# Design review: a minibinder for a Candidatus Marinimicrobia octanoyltransferase

Target octanoyltransferase: MKTLTLWTPGLVEYGKAWDAQKQIHALRREGKIGDTLILLEHPHVYTIGRHGDRSNILFDEEMLREKGISVYHIDRGGDVTYHGPGQLVGYPIFHYKNLGFSTRRFVHSIEEVVIITLARFGLTAKRDPLYPGVWVGLNKICAIGLRVIDGVSMHGFALNLRTDPAYFGGIIACGIQNRGVTSMEKEIEKQGNPLPDQKTVISELTTTFKKVYGFHRIQSFSDTSSVPGLS

Starting binder, 86 residues: MSEAEKAKKFIKENMGVDPNYPPLSPEEIVEVVMPQANALDPPSEMFEELKKKMKKLAKESKTEDEFIERLAPLLDEFLEKLEKAN

Structure prediction before any mutation:
């Protein structure tokens, strides 16, 4: 029986969540725990991936302090991105090789999970023919960036539920032309439909993860004292 | 199907970049392939080596078709090395 552990701790400071990811990742690599999906939010943060640079953040130190934005240099793939309230961040810490995925197929499957989930809410999302992530038209609704070690992933995706687009104005998306950002709130409002609450979006995401990866059971936790291997 | 069209199909299917959309120069193709490669979390040396080889290929190729045909096996080699490293 294949169980997905789901952890939904709410709003968590980026550094603490990163430490938790590292601990869960190590335990998964050792086979001491099963596949774990973390779904959460962060306070305002810019993260600089392995090939990013501080110069891609347009705000100086004073502006970052005024806006309450922390900055982290981290070990994920990709460049600079933003997380903040209203963005649902997902960290699949999966032994994806054991699930039968190559690295490429696994990245593709994360995009597919998000696309399927958004269709449940009436949004037609797709991959862009040039740029990574999940898009509605020419606007990115979900960023994807992973770290993989020994067939086990960490980091993941960031889905804009009701994310404030102004914070994306403080970063440079190098090489991307004629593209923007959007959110579920913005796209669903265009349809005249009510925005689903985060709990509903988490429920649909989790169901889609279960189906795509063939999990038979979901074991859910909402605080750190209950997550296997993490205390 | 021409060799160029086979190569374009490979690139689209394996790197997520459609070389036919929009029309892109070889240099522009380098710029859009690198973010897609980065999404696969390559080791930094492998990532920089790929970028260097792609830029050299863009400069050396006489036609877009020549660039594309030579790009596909370069990317295939990158993906094979990446899978072994992971």
């Amino acid at each position: 029986m294949k169980t997905l552990t789901l952890w939904t701790p709410g709003l968590v400071e980026y550094g603490k969540a990163w430490d938790a990811q590292k601990q869960i990742h190590a335990l998964r690599r050792e086979g001491k725990i099963g596949d774990t999906l973390i779904l959460l939010e962060h306070p305002h943060v810019y993260t600089i991936g392995r090939h990013g640079d501080r110069s891609n953040i347009l705000f100086d130190e004073e502006m970052l302090r005024e806006k309450g934005i922390s900055v982290y240099h981290i070990d994920r793939g990709g460049d600079v991105t933003y997380h903040g309230p209203g963005q649902l961040v997902g960290y699949p810490i999966f032994h994806y090789k054991n699930l039968g995925f190559s690295t490429r197929r696994f990245v593709h499957s994360i995009e597919e999970v998000v696309i399927i989930t958004l269709a449940r809410f009436g949004l037609t999302a797709k991959r862009d023919p040039l740029y990574p992530g999940v898009w509605v038209g020419l606007n990115k609704i979900c960023a994807i960036g992973l770290r993989v070690i020994d067939g086990v992933s960490m980091h993941g995706f960031a889905l804009n539920l009701r994310t404030d687009p102004a914070y994306f104005g403080g970063i440079i998306a190098c090489g991307i032309q004629n593209r923007g950002v959007t959110s579920m709130e913005k796209e669903i409002e265009k349809q005249g439909n009510p925005l689903p609450d985060q709990k509903t979006v988490i429920s649909e995401l989790t169901t889609t993860f279960k189906k795509v990866y063939g999990f038979h059971r979901i074991q859910s936790f909402s605080d750190t004292s209950s997550v296997p291997g993490l205390s | 199907m021409s060799e160029a069209e086979k190569a374009k199909k490979f690139i689209k299917e394996n790197m997520g970049v459609d070389p036919n959309y929009p029309p892109l120069s070889p240099e522009e193709i380098v710029e859009v392939v690198m973010p897609q490669a980065n999404a696969l979390d390559p080791p930094s040396e492998m990532f920089e080596e790929l970028k260097k080889k792609m830029k050299k290929l863009a400069k050396e190729s006489k036609t877009e078709d020549e660039f594309i045909e030579r790009l596909a096996p370069l990317l295939d080699e990158f993906l094979e090395k990446l899978e072994k490293a992971n």

The site combined a basic region of the target (R50, H51 and R147), a helical edge (K97, T103, R104 and V107) and a largely nonpolar loop from P129 to P132. The binder met that loop with helix 2 and the segment preceding it. Binder D41 formed salt bridges with target R50 and R147, while the binder's C-terminus lay against target T103 and V148.

All structures and binding effects here were predicted from modelled interfaces, and none was measured. Each candidate was built on the best design so far, called the template, and compared with it.

## The binder's C-terminus and central loop

Binding computed for K84→E, in helix 4, was essentially unaltered. Neither side chain held a lasting contact with the target, which probably explains why reversing the charge mattered so little. Binder N14 stopped packing against target R104 and Q36 lost a hydrogen bond to the target Y131 backbone, at no evident cost. The mutation was set aside.

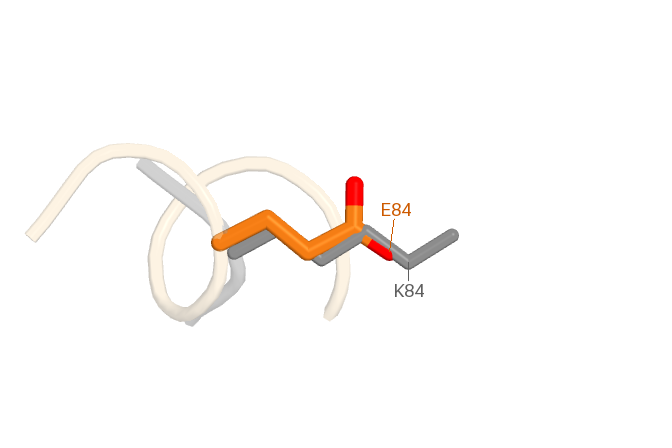
K84→E, with no target residue near enough to draw; close-ups show the old side chain in gray, the new in orange and target residues in blue. Each close-up shows one of several predicted models, with close polar atoms joined by dashes; only those that persist from model to model count as bonds in the text.

What N86→Q produced at the C-terminus was tighter predicted binding. Asparagine had hydrogen-bonded to target T103 and packed against V148. Glutamine kept both, also packed against T103, and made a backbone-to-backbone hydrogen bond with target G151. Its extra methylene may have let the terminus settle more closely, although binder E83 gave up its hydrogen bonds to T103. This candidate became the template.

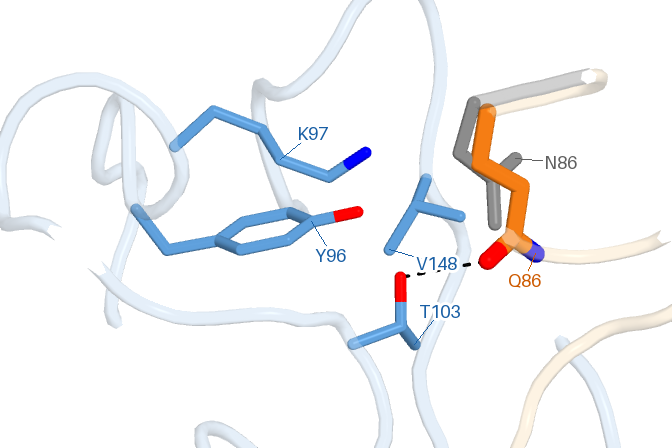
N86→Q beside target Y96, K97, T103 and V148.

P42→D, in the loop after helix 2, likely made the binder far looser than the template. The proline's backbone had hydrogen-bonded to target R50, but the aspartate variant could not be docked with confidence. An acid might seem suited to an arginine, yet proline also restricts the backbone, and it may have held neighboring D41 in place. P42 was kept.

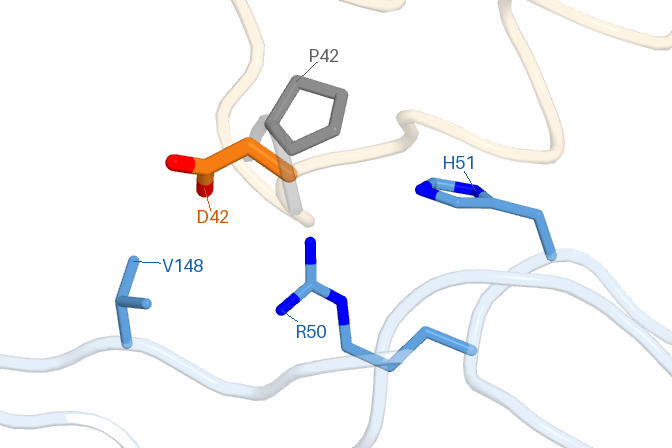
P42→D, laid onto the template's pose, near target R50, H51 and V148.

The candidate combining N14→Q in helix 1 with Q86→N was predicted to be much worse. Q14 hydrogen-bonded to and packed against target R104, just as N14 had. N86 kept the hydrogen bond to target T103 and added a backbone bond to D150, but no longer packed against T103. Undoing the earlier gain probably contributed, though the two effects could not be separated. Neither mutation was retained.

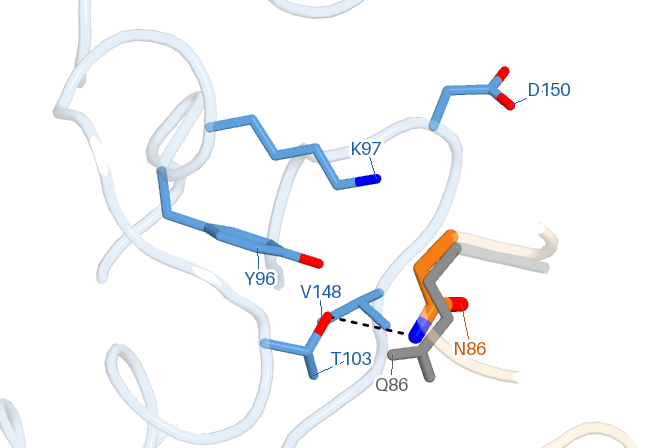
Q86→N among target Y96, K97, T103, V148 and D150.

For L24→M, in the loop before helix 2, together with Q86→L, the computed result was far weaker binding. M24 packed against target L130, which the leucine had only grazed. L86 packed against target T103 and V148, but its nonpolar side chain could not hydrogen-bond to T103. That loss was a plausible cause, but was not isolated here. The template stood.

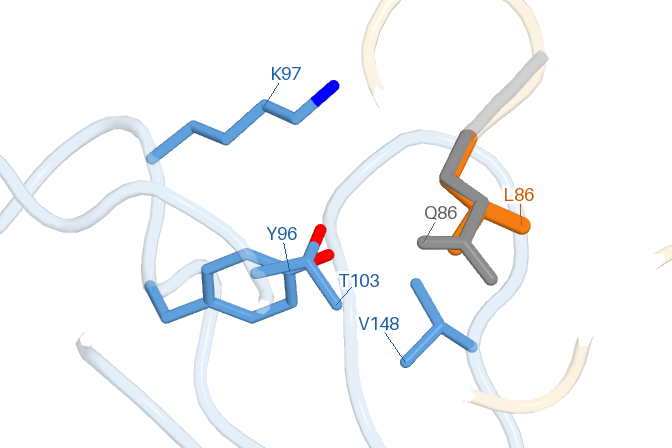
Q86→L with target Y96, K97, T103 and V148.

## Helix 2 and the loop that precedes it

Pairing L24→M with N38→Q in helix 2 produced weaker predicted binding. This time M24 found no stable contact. N38 had packed against target H51 and G78 and hydrogen-bonded to the G78 backbone, whereas Q38 engaged only H51, through packing and a hydrogen bond. Binder V32 and Q36 also lost packing on the target's Y131–P132 stretch. The longer amide may have shifted the helix, but neither mutation could be blamed alone, and both were dropped.

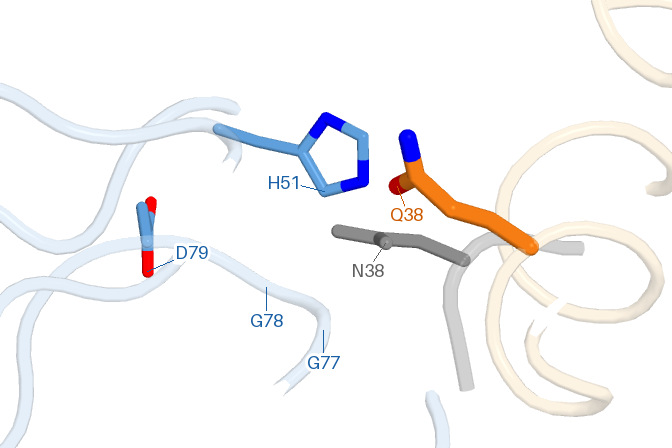
N38→Q near target H51, G77, G78 and D79.

P22→M, in the loop before helix 2, likely made the binder tighter. Both residues only brushed target L130, so direct contact did not explain the gain. Neighboring Y21 began packing against L130, which suggested that removing the proline let the loop adjust. M22 was carried forward.

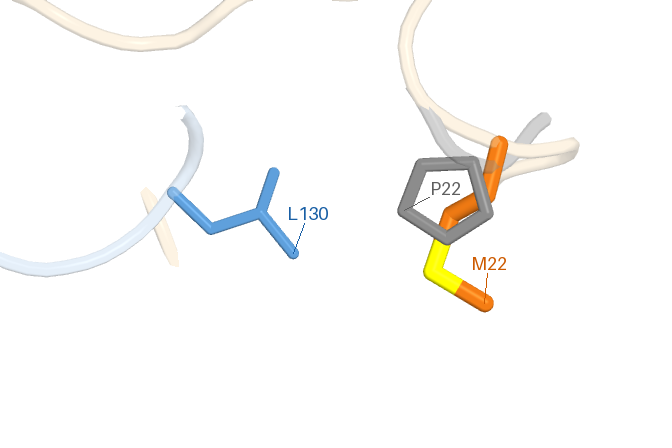
P22→M next to target L130.

D18→L, earlier in that loop, was predicted to be far worse than the template. D18 had made a backbone-to-backbone hydrogen bond with target P129, and the leucine variant had no reliable bound arrangement. Leucine has the same backbone groups, so that bond alone did not account for the result. Aspartate often stabilizes turns and may have shaped this one. It stayed.

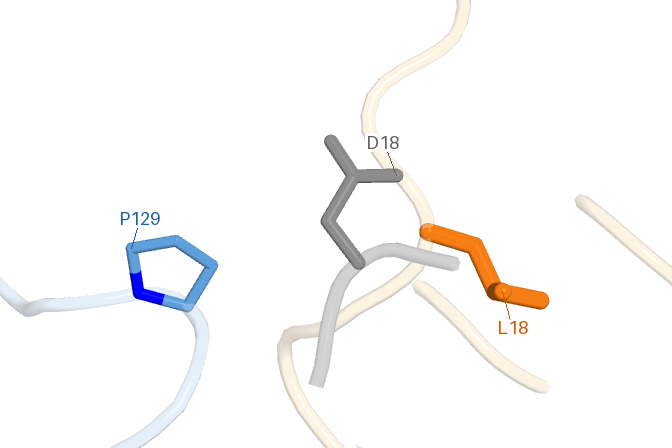
D18→L next to target P129.

The calculation for Y21→F, also in this loop, gave weaker binding. Both rings packed against target P129 and L130, leaving the difference unexplained by contacts. The missing hydroxyl may have mattered for solvation or loop shape. The template kept tyrosine.

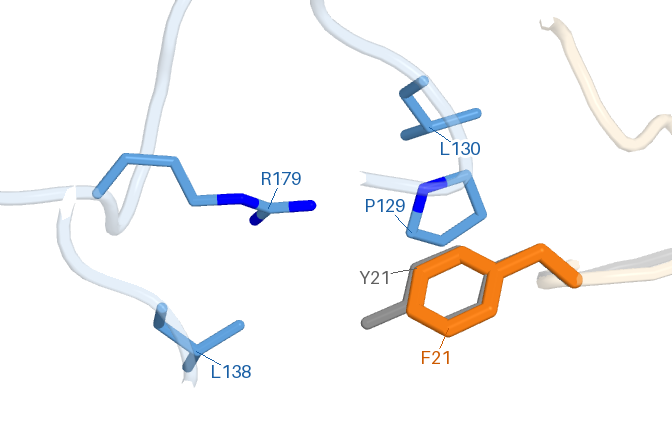
Y21→F with target P129, L130, L138 and R179.

A39→G, in helix 2, produced little change in predicted binding. Alanine and glycine each made only marginal contact with target V107, so the methyl group apparently contributed little in this template. Binder E28 and V32 gained packing against target I176 without a net benefit. The mutation was not adopted.

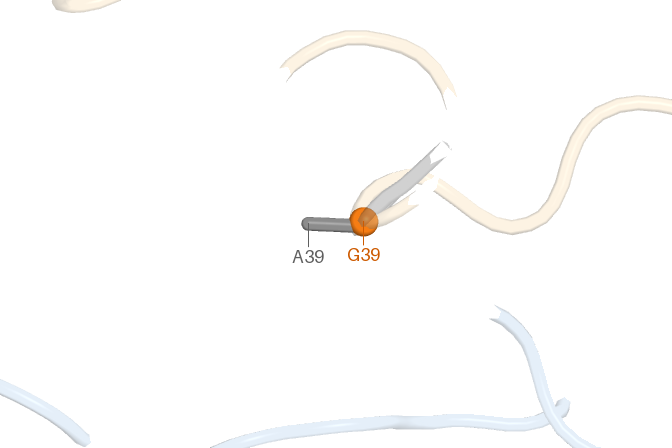
A39→G, with no target residue close enough to draw.

## The target's R50–H51 flank and K97–T103 edge

F47→W, in helix 3, likely left the binder neither tighter nor looser. Both aromatic rings packed against target H51, and the larger indole found no additional partner. F47 remained.

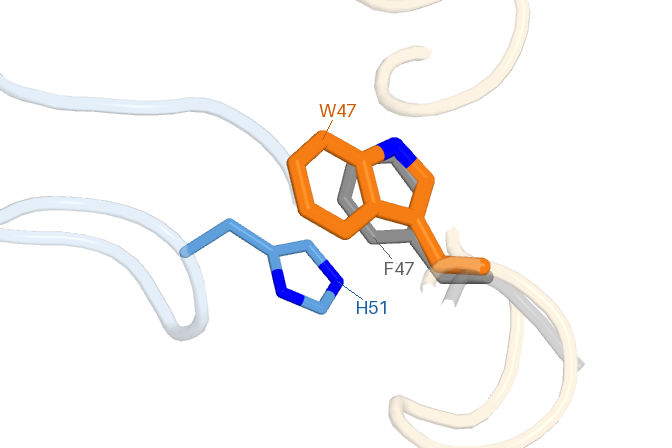
F47→W beside target H51.

Compared with the template, P42→N came out far worse in the prediction. The proline's backbone hydrogen bond to target R50 gave way to a complex that could not be modelled with confidence. Since neutral asparagine fared as badly as aspartate, loss of the proline's rigidity was a likelier explanation than charge. P42 again stayed.

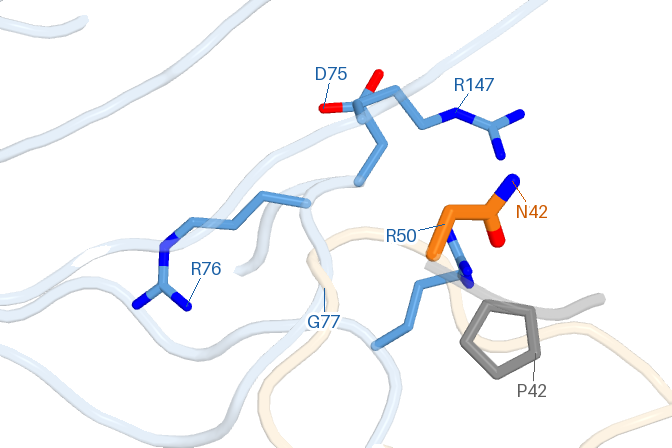
P42→N, laid onto the template's pose, near target R50, D75, R76, G77 and R147.

Computed binding for E83→F, in helix 4, was much weaker. Phenylalanine preserved the backbone hydrogen bond to target K97 and the packing against S102. It lost the salt bridge to K97 and a hydrogen bond to the T103 backbone. A bulky, nonpolar ring seemed poorly matched to this polar edge, and glutamate was retained.

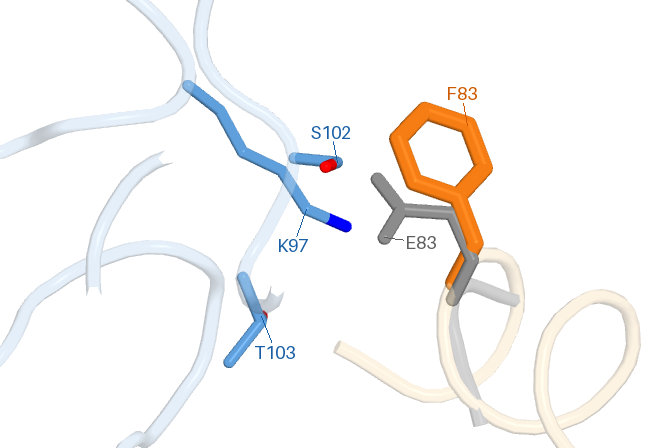
E83→F with target K97, S102 and T103.

What Q86→I produced was a large drop in predicted binding. Isoleucine still packed against target T103 and V148, but lost the hydrogen bond to T103 and the backbone bond to G151. This single mutation showed that nonpolar bulk need not substitute for glutamine. Together with the asparagine and leucine variants, it suggested that the position favored both reach and a polar tip. Q86 was kept.

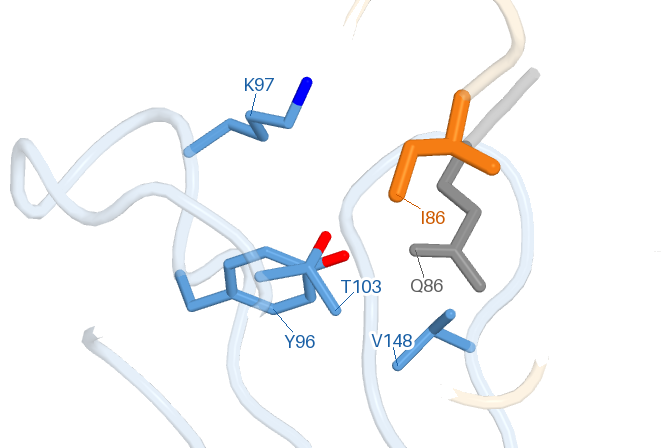
Q86→I among target Y96, K97, T103 and V148.

S44→D in helix 3, combined with K84→E in helix 4, likely made the binder tighter. Serine had scarcely reached target R50 and H51, whereas aspartate formed a salt bridge with R50. Binder N38 gained a hydrogen bond to H51 while losing its packing against target G78. E84 still had no lasting contact and had been neutral alone on an earlier template, so D44 was the probable source of the gain. Both mutations entered the template.

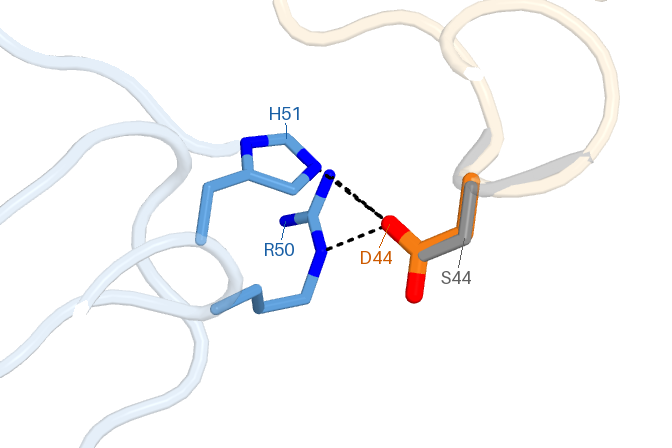
S44→D beside target R50 and H51.

## Around target L130, H51 and P132

M22→V was predicted to be equivalent to the template. Methionine's glancing contact with target L130 disappeared with the shorter valine. This fitted the idea that the earlier gain came from removing proline rather than from methionine itself. M22 stayed.

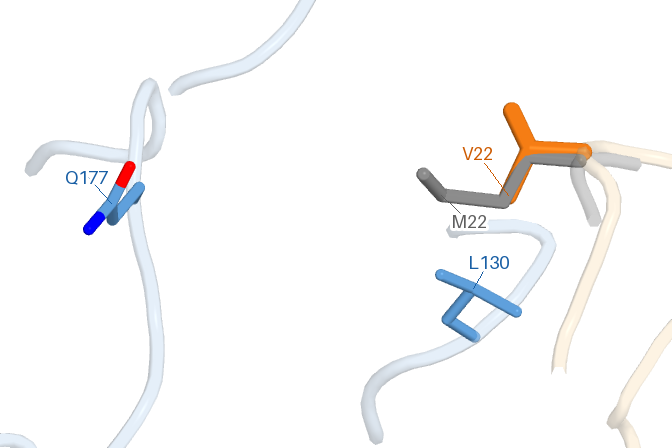
M22→V near target L130 and Q177.

The computed effect of F47→N was negligible. Asparagine only skimmed target H51, where phenylalanine had packed, and binder N38 lost its hydrogen bond to that histidine. With both a larger ring and a small amide tolerated, position 47 appeared to contribute little. The template was unchanged.

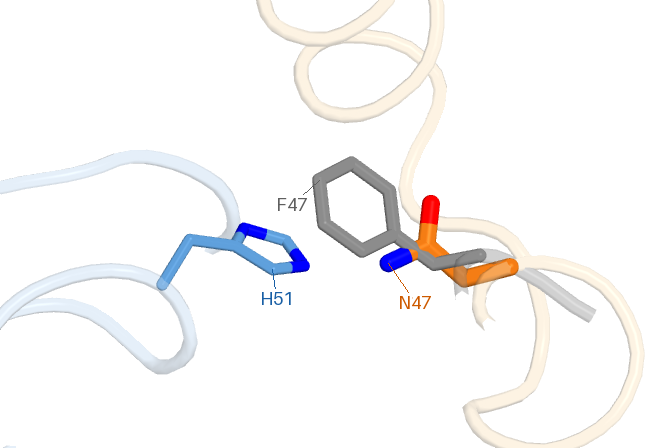
F47→N beside target H51.

P35→I, in helix 2, produced tighter predicted binding. Proline had packed only against target P132, while isoleucine also reached Y131 and G175. Binder Q36 gained packing against Y131, and A39 against P132. The branched side chain probably filled this nonpolar patch better, and removing a proline may also have regularized the helix. The mutation was adopted.

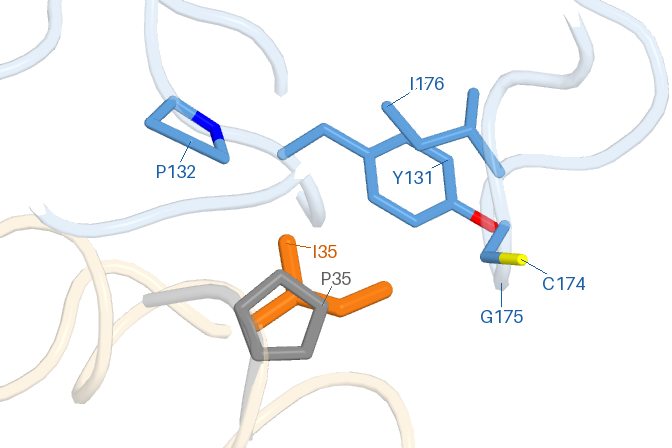
P35→I among target Y131, P132, C174, G175 and I176.

## The resulting design

The best design carried P22→M, P35→I, S44→D, K84→E and N86→Q. Its interface was modelled with confidence, and it was predicted to bind far better than the starting design.

Final binder: MSEAEKAKKFIKENMGVDPNYMPLSPEEIVEVVMIQANALDPPDEMFEELKKKMKKLAKESKTEDEFIERLAPLLDEFLEKLEEAQ

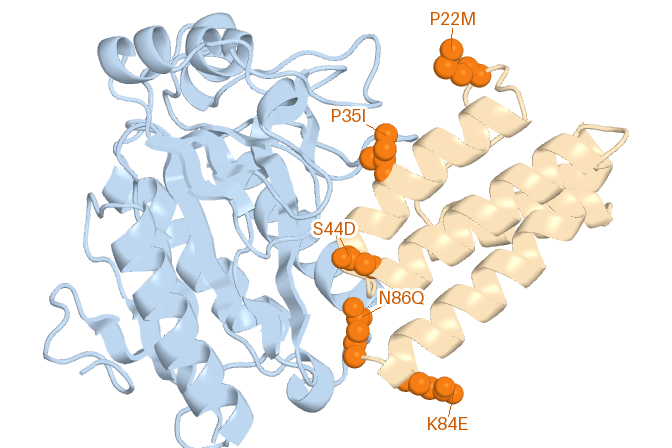
The whole final complex, with the target in pale blue, the binder in pale orange and side chains that differ from the start as orange spheres.

## What the target favored

Against the target's P129–P132 loop, the predictions favored close packing, with isoleucine at binder position 35 and tyrosine rather than phenylalanine at 21, supported by V32 and Q36. At the basic region they favored acids: D44 paired with target R50, and D41 with both R50 and R147. D41 was never mutated, so its importance was inferred from contacts, as was that of L40 against target T103, R104 and V107.

At the target's K97–T103 edge, the predictions favored polar side chains. Glutamine at binder position 86 outperformed asparagine and isoleucine. Glutamate at 83 outperformed phenylalanine, although only its backbone bond to K97 persisted in the final model. N38, which reached target H51 and G78, was worth keeping on weaker evidence, since it was changed only as part of a pair.

The predictions argued against replacing binder D18 or P42, whose tested substitutions left no dependable pose, and against nonpolar residues at 83 and 86. Methionine or valine served at 22 in preference to proline, while positions 39, 47 and 84 tolerated the changes tried.